Design review of an antibody Fv against a Pseudonocardia universal stress protein

The starting design was an antibody Fv modelled along a strand of its target, a universal stress protein from Pseudonocardia (possibly one domain of it). All structures and binding changes here are computational predictions, not observations.

Target: MTETRDIRDRVGVLVGVDGSEPSKSALRWAVRYAKAIGETVHAVIAWERPTIFGLEVPVGVDVDFAADALTVLTNTVDATLGPNPEVKIRTSVFEGHPALVLVREARGADILAVGNRGRSTVFAITLGSVSLHCVSHAPCPVVVARKAQE

Starting design: VH: QVQLVQSGGGVVQPRRSLRLSCAASGFTFSDTDMHWVRQAPGKGLEWVAVIEDWWDYEYYADSVKGRFTVSRDNSKNTLYLQMNSLRAEDTSVYYCARDRESDSGIYHDLSELDTWGQGTLVTVSS VL: QPVLTQPPSASGSPGQRVTISCSGSSSNTGFLGVNWYQQLPGTAPKLLIYSNNKRPSGVPDRFSGSKSGTSASLAISGLQSEDEAVYYCAATDSSSRNILVFGGGTKLTVL

Here is the predicted structure of the unmutated complex.
Amino acid sequence: MTETRDIRDRVGVLVGVDGSEPSKSALRWAVRYAKAIGETVHAVIAWERPTIFGLEVPVGVDVDFAADALTVLTNTVDATLGPNPEVKIRTSVFEGHPALVLVREARGADILAVGNRGRSTVFAITLGSVSLHCVSHAPCPVVVARKAQE
Amino acid sequence: QVQLVQSGGGVVQPRRSLRLSCAASGFTFSDTDMHWVRQAPGKGLEWVAVIEDWWDYEYYADSVKGRFTVSRDNSKNTLYLQMNSLRAEDTSVYYCARDRESDSGIYHDLSELDTWGQGTLVTVSS
Amino acid sequence: QPVLTQPPSASGSPGQRVTISCSGSSSNTGFLGVNWYQQLPGTAPKLLIYSNNKRPSGVPDRFSGSKSGTSASLAISGLQSEDEAVYYCAATDSSSRNILVFGGGTKLTVL
């Protein structure tokens, strides 16, 4: 009897989303690519507790970070792709550092798409820390999408 | 019209095996994620496993990982749970359940079990 | 381990409004899409509320759900004798690869 395992031949096209314009560009690219190769898109957002002075947000803060992340993901998918995209889209919310979550989830993916910067990056010409980590460590090809220069 | 009809339960000795079946009708079985949930006598619900529609990815609760295998046969519209190395704590009513269908091509990885089978009792005792 | 905590019992008289709470431990911020299931005596569970506050077709509007911060609530207005059941909250745990977690259940007695 074979042991129980998570058997995956492929995951399709994985895309990291944070609601930024570069991440929307990554999502659009991912859909075009997935459609061309007959695959699904897996749109992922990661959330983590913010820290203050190196400590997690104190007890008594009534903020639902996971629900906020889901709202950003859902709004980004809806705003970018509309209600009936031509490919199947799976959406997932994970707790963790975005760079680590994306590298972990990219195991078995055909390709990982990310924006060139996230919400905290003010310069569009440089890679954000998440994108740089994914390019360096992802176990699959990585596409880095830019916001249109206009 | 959506129906899940279960079979395959019974009394079994520890360390033996048993396979549960869940026959589906009234929906497109191959497009649907399917789950197993169990309930020990007098206790609450415990999620056991899921098999996804697209790639047949399988996820398991830690309590059954390595011992149970979920599978499906889309030609027979049937979901299976193979239970190996059974223990007394596996004694439960086992339910199969269907994840809620999406109205669009956007599929949230949020388990929302909208249809349940009637349940099948598995008793593990000497 | 993340858990969803429910009171073990609740009661109300016919026509009254009853609420059943569902709260997580300090990690409740990782739970998504709170669902509520009704289990009538001797039957399989039935989906009552999904995605915090949405009702499947066929569920009366006197059943309502809400989520605020780390807490979720099921409200049943116009309580009827057939509402006597065990009610489970459930949510997807985003920290554990989106597995489904059930609360311990609340046995509702209609007086």

Numbering is sequential along each chain. Binder residues are marked heavy-chain or light-chain, and unmarked residues are the target's.

CDR-H3 paired backbone to backbone with I89 and T91. Heavy-chain D33, heavy-chain E52, heavy-chain D53 and heavy-chain D109 formed salt bridges with R90, while CDR-H2 aromatics lay against R8, R10, V11, E39 and T40. The light chain reached W47, R49, D64, A66, V93 and E95. This design was the first incumbent, the best so far, on which edits were made.

Trial 1. Light-chain N98S lowered predicted affinity and was dropped. The CDR-L3 asparagine had only grazed S92, V93 and F94, and the variant could not be placed reliably, so the contacts did not explain the loss.

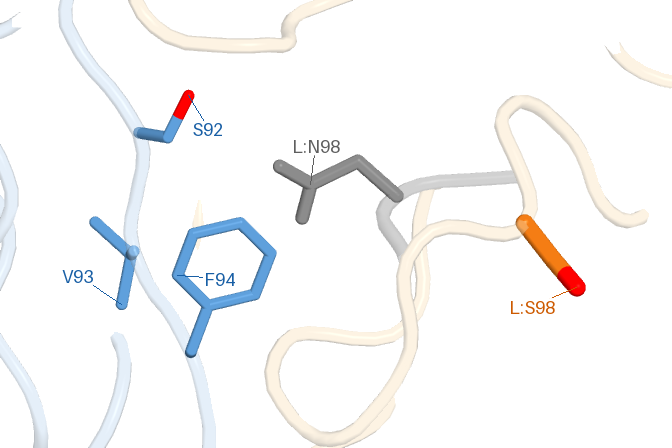
Light-chain N98S is overlaid on the earlier pose near S92, V93 and F94, with the old side chain gray, the new one orange and target residues blue. These views use one predicted model apiece and draw its polar contacts as dashes; the text follows the consensus of the predictions, so the two can differ.

Trial 2. Light-chain R97K came out behind the incumbent in the prediction. The CDR-L3 arginine had sat near the like-charged R8. Lysine keeps that charge but gives up arginine's broad hydrogen-bonding group, a possible cost, though no dependable pose emerged.

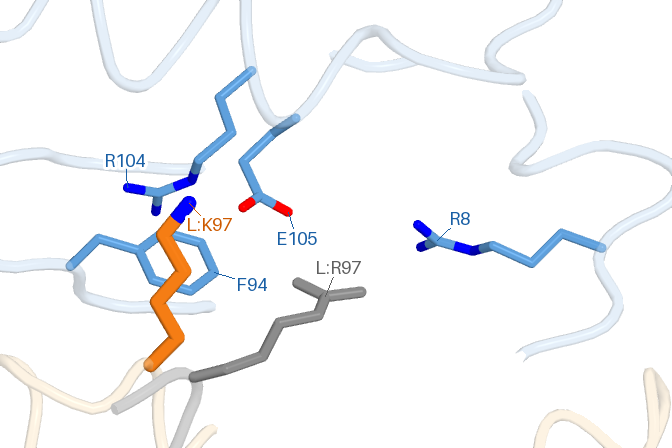
Light-chain R97K is laid onto the earlier pose near R8, F94, R104 and E105.

Trial 3. Light-chain S95E was computed to be unfavorable. The CDR-L3 serine had brushed E95, so a glutamate there may have been repelled by the target's acid. The variant's placement was uncertain.

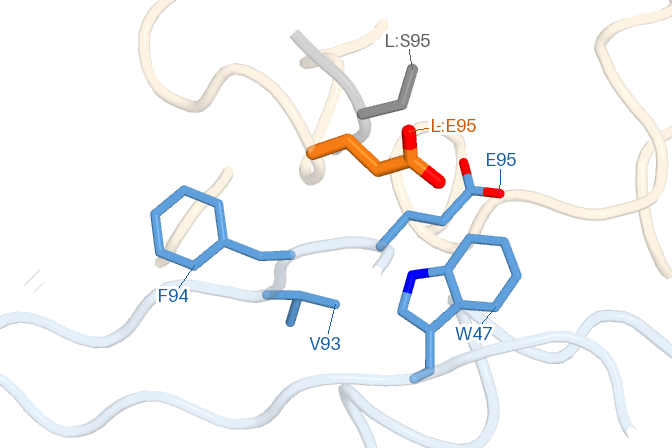
Light-chain S95E is shown on the earlier pose beside W47 and E95.

Trial 4. Heavy-chain E52Q, heavy-chain S104L and light-chain S94M together were predicted to bind more weakly. The first removed a charge paired with R90, the second enlarged a residue skimming P83 and N84, and the third removed a hydroxyl bonded to W47. No reliable pose resulted, and no single edit could be blamed.

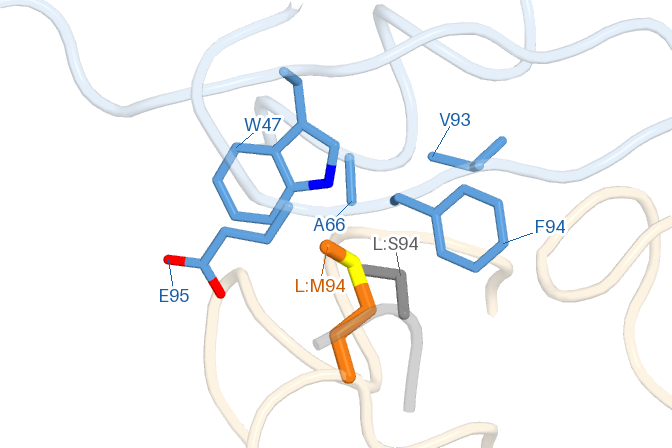
Light-chain S94M is overlaid on the earlier pose near W47, V93 and E95.

Trial 5. With light-chain L32F, predicted affinity fell, leaving the starting design in place. The CDR-L1 leucine had rested against A66 and V93. A rigid ring may fit poorly between that helix and strand, although the variant's pose was unresolved.

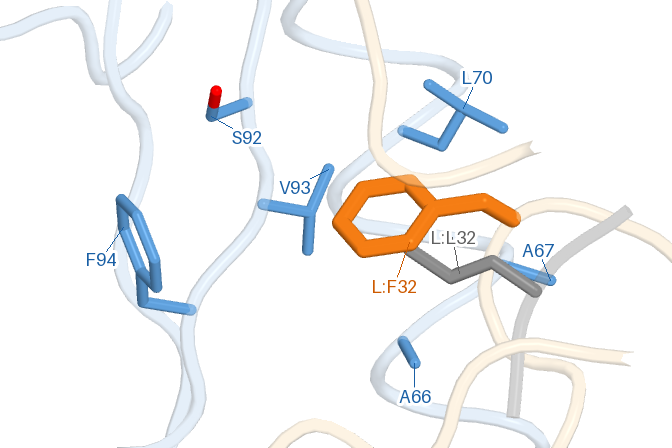
Light-chain L32F is shown on the earlier pose among A66, L70 and V93.

Trial 6. Heavy-chain G105N raised predicted affinity and became the incumbent. The CDR-H3 glycine had offered only a backbone hydrogen bond to I89. Asparagine kept it, hydrogen-bonded to the P85 backbone and lay against P85, V87 and K88. A small neutral amide probably suits this loop because it can meet exposed backbone without adding charge. Elsewhere, heavy-chain W55 gained contact with R90.

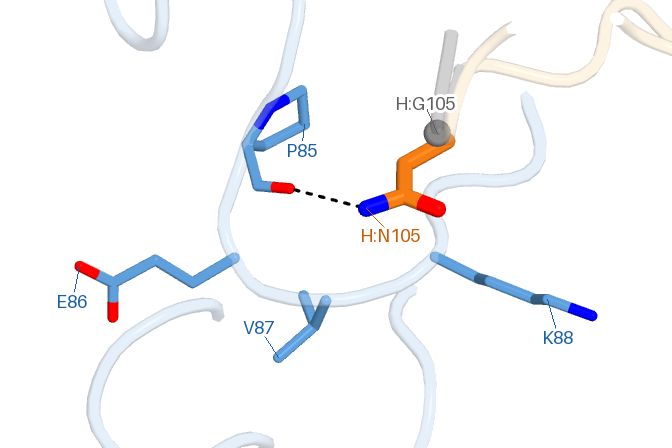
Heavy-chain G105N is shown with P85, E86, V87 and K88.

Trial 7. Light-chain S95D was expected to be a much weaker binder than the new incumbent, in which the serine lay against E95. There was no trustworthy pose, but both acids had now lost here, consistent with repulsion from E95 or too little room.

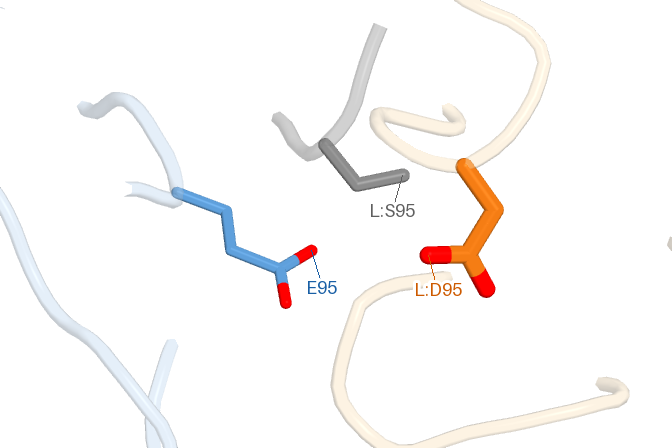
Light-chain S95D is laid onto the earlier pose beside E95.

Trial 8. Heavy-chain Y59A, heavy-chain I106N and heavy-chain Y107F came out far behind in the prediction. Heavy-chain Y59 had scarcely reached R8, and heavy-chain Y107 had leaned on R90 while pairing with the strand. The isoleucine had covered V77, P85 and I89, a nonpolar patch that an amide would probably suit poorly. The edits were not separated, and the pose was uncertain.

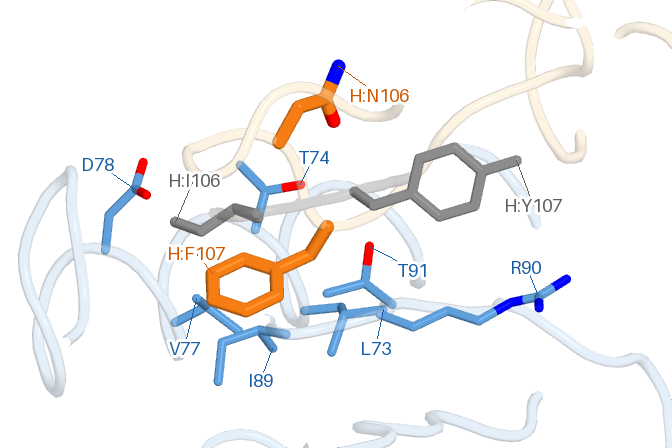
Heavy-chain Y107F and heavy-chain I106N are overlaid on the earlier pose near V77, I89, R90 and T91.

Trial 9. Predicted affinity fell sharply with heavy-chain W55I, heavy-chain D109N and light-chain S94T. The tryptophan had contacted R10, H42 and R90, the aspartate had bonded to R90, T91 and S92, and the serine to W47 and E95. Lost aromatic surface, lost charge or an added methyl could each have mattered, and the variant had no reliable placement.

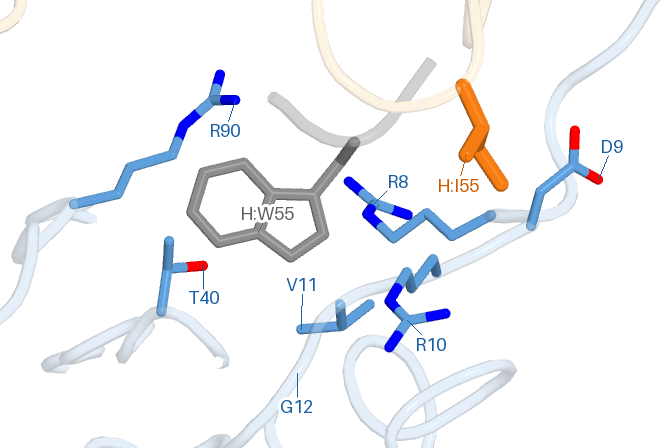
Heavy-chain W55I is shown on the earlier pose near R10, T40 and R90.

Trial 10. The combination of heavy-chain D109Y, light-chain S95N and light-chain R97N was computed to be strongly unfavorable. It replaced an acid at R90 with a bulky ring, enlarged the residue against E95, and removed an arginine that in this incumbent paired with E105. Lost charge pairing was a plausible cause, with no dependable pose to confirm it.

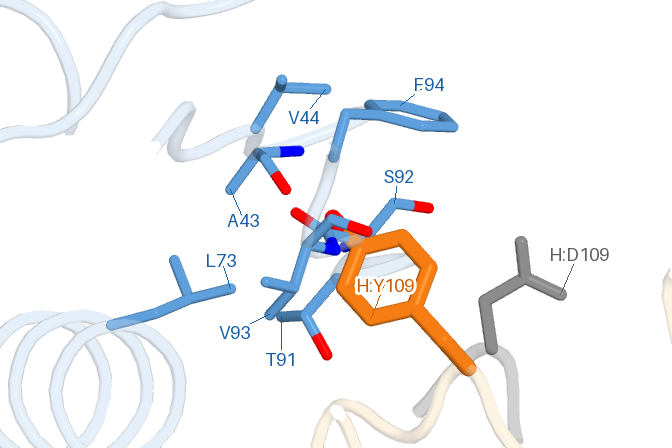
Heavy-chain D109Y is laid onto the earlier pose near T91, S92 and V93.

Trial 11. Heavy-chain W54D, heavy-chain Y57N and heavy-chain Y107K were predicted to bind far more tightly, and all were carried forward. Where tryptophan had lain against K88 and R90, aspartate formed salt bridges with them. The asparagine traded tyrosine's packing against I7 and R8 for a hydrogen bond to the R10 backbone. The lysine kept the strand pairing and R90 contact, despite bringing positive charge near K88 and R90. Heavy-chain W55 left H42 and R90 and gained G12, and light-chain T70 gained hydrogen bonds to the target's D62. Better charge matching may have driven the gain, but no edit was tested alone.

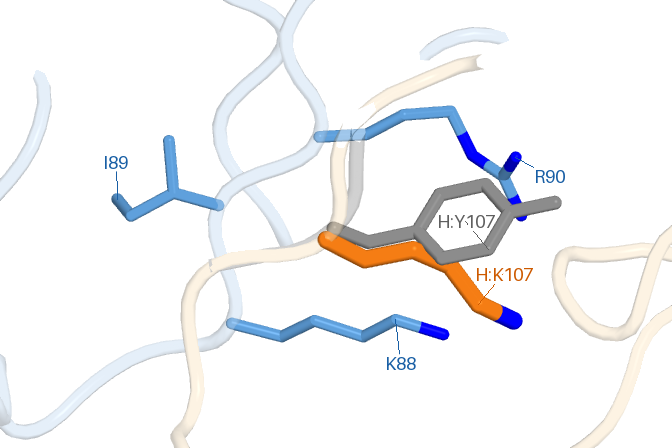
Heavy-chain Y107K is shown with K88, I89 and R90.

Trial 12. Heavy-chain I106T sent predicted affinity far below the new incumbent's. Isoleucine's packing against V77, P85 and I89 disappeared, the binder shifted, and threonine merely grazed S129. As with asparagine earlier, a smaller polar side chain seemed a poor match for this hydrophobic patch.

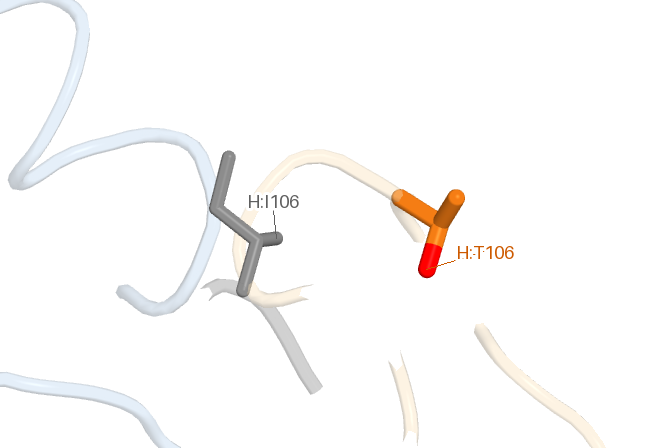
Heavy-chain I106T is shown with the old binder laid onto the new pose and no target residue close enough to draw.

Trial 13. Light-chain S27D was predicted to bind much more weakly. The CDR-L1 serine's backbone had hydrogen-bonded to R49, which aspartate hardly reached in the altered pose. Heavy-chain D33 and heavy-chain D53 also lost their salt bridges to R90, despite some new CDR-H2 packing. The local contacts did not explain why an acid near an arginine fared so badly.

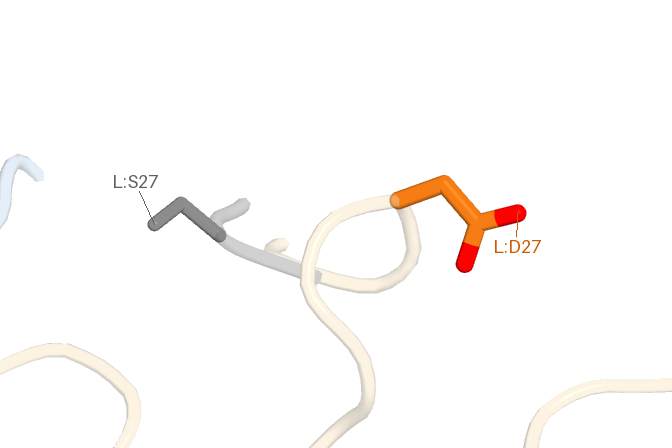
Light-chain S27D is shown with the old binder overlaid on the new pose and no target residue in drawing range.

Trial 14. Heavy-chain N105D came out far behind in the prediction. The asparagine's contacts with P85, V87, K88 and I89 gave way to no stable contact, the binder moved, and light-chain T70 lost the target's D62. Aspartate has nearly the same shape but is charged and cannot donate a side-chain hydrogen bond, suggesting that the neutral amide mattered.

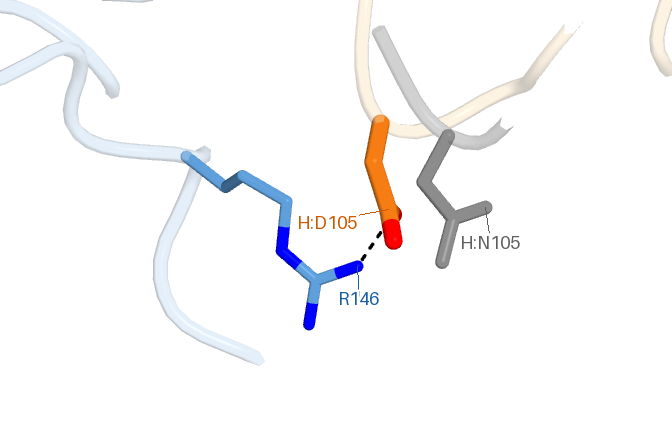
Heavy-chain N105D is shown near R146, with the old binder laid onto the new pose.

Trial 15. With heavy-chain E52W, heavy-chain K107Y and light-chain I99V, the design was expected to be a weaker binder. Tryptophan exchanged salt bridges with R8 and R90 for packing against H42 and R90. The restored tyrosine kept the strand pairing and lay against K88, while neither light-chain residue held a steady contact. The pose moved, and heavy-chain N57 and light-chain T70 lost their hydrogen bonds. Losing the acid was a possible cause, as in trial 4, but was never isolated.

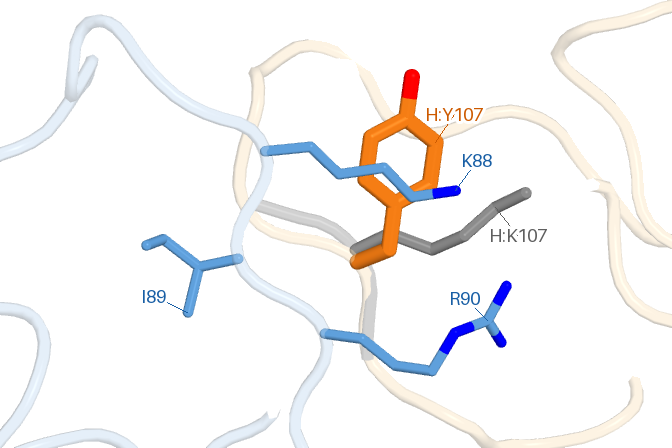
Heavy-chain K107Y is shown beside K88, I89 and R90.

Trial 16. Light-chain R97E was computed to be highly unfavorable. Arginine had rested on F94 and paired with E105, despite nearby R104. Glutamate kept neither contact and sat near the like-charged D6, while heavy-chain D54 lost its bridge to R90. Since lysine had also lost, arginine's shape probably mattered along with its charge.

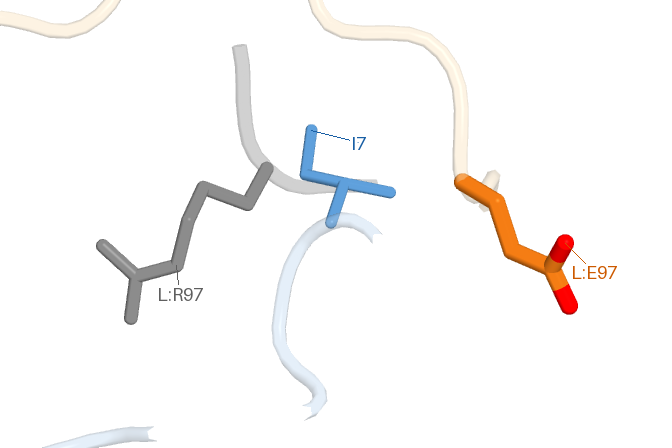
Light-chain R97E is shown near I7, with the old binder overlaid on the new pose.

Trial 17. Predicted affinity fell steeply with heavy-chain N105Y, heavy-chain I106M and light-chain G30S. Tyrosine hydrogen-bonded to D78 instead of the P85 backbone, methionine kept V77 but exchanged P85 and I89 for T91, and serine settled against W47, which glycine had only brushed. In the shifted pose, heavy-chain D33, heavy-chain D53 and heavy-chain D54 all lost their bridges to R90, which may have outweighed the new contacts.

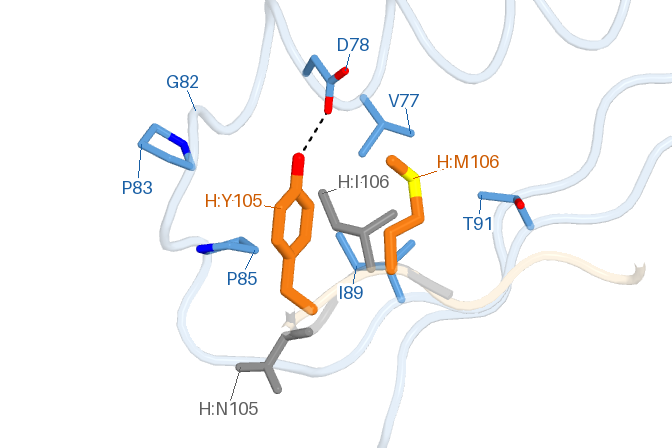
Heavy-chain N105Y and heavy-chain I106M are shown with V77, D78, P85, I89 and T91.

The best design was that of trial 11, carrying heavy-chain W54D, heavy-chain Y57N, heavy-chain G105N and heavy-chain Y107K. It was predicted to bind far more tightly than the start, with a confidently modelled interface.

Final design: VH: QVQLVQSGGGVVQPRRSLRLSCAASGFTFSDTDMHWVRQAPGKGLEWVAVIEDDWDNEYYADSVKGRFTVSRDNSKNTLYLQMNSLRAEDTSVYYCARDRESDSNIKHDLSELDTWGQGTLVTVSS VL: QPVLTQPPSASGSPGQRVTISCSGSSSNTGFLGVNWYQQLPGTAPKLLIYSNNKRPSGVPDRFSGSKSGTSASLAISGLQSEDEAVYYCAATDSSSRNILVFGGGTKLTVL

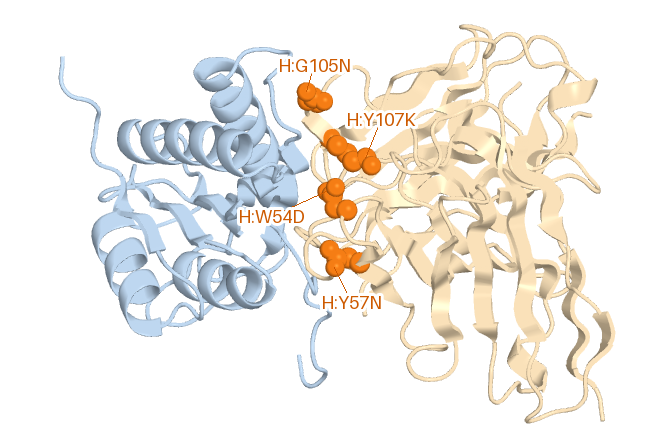
The whole final complex is shown with the target pale blue, the binder pale orange and the side chains changed from the start as orange spheres.

The predictions favor a CDR-H3 backbone paired with I89 and T91, with acids around K88 and R90 from heavy-chain positions 33, 52, 53, 54 and 109. They favor a neutral amide at heavy-chain 105 for the P85 loop and isoleucine at heavy-chain 106 for the adjacent hydrophobic patch. Heavy-chain D54, heavy-chain N57 and heavy-chain K107 are supported only as a set. On the other chain, they favor leucine over phenylalanine at light-chain 32 and arginine at light-chain 97, facing F94 and E105. They disfavor acids at heavy-chain 105 and light-chain 27, 95 and 97, and small polar residues at heavy-chain 106. Every combination that removed an acid paired with R90 also came out behind in the prediction.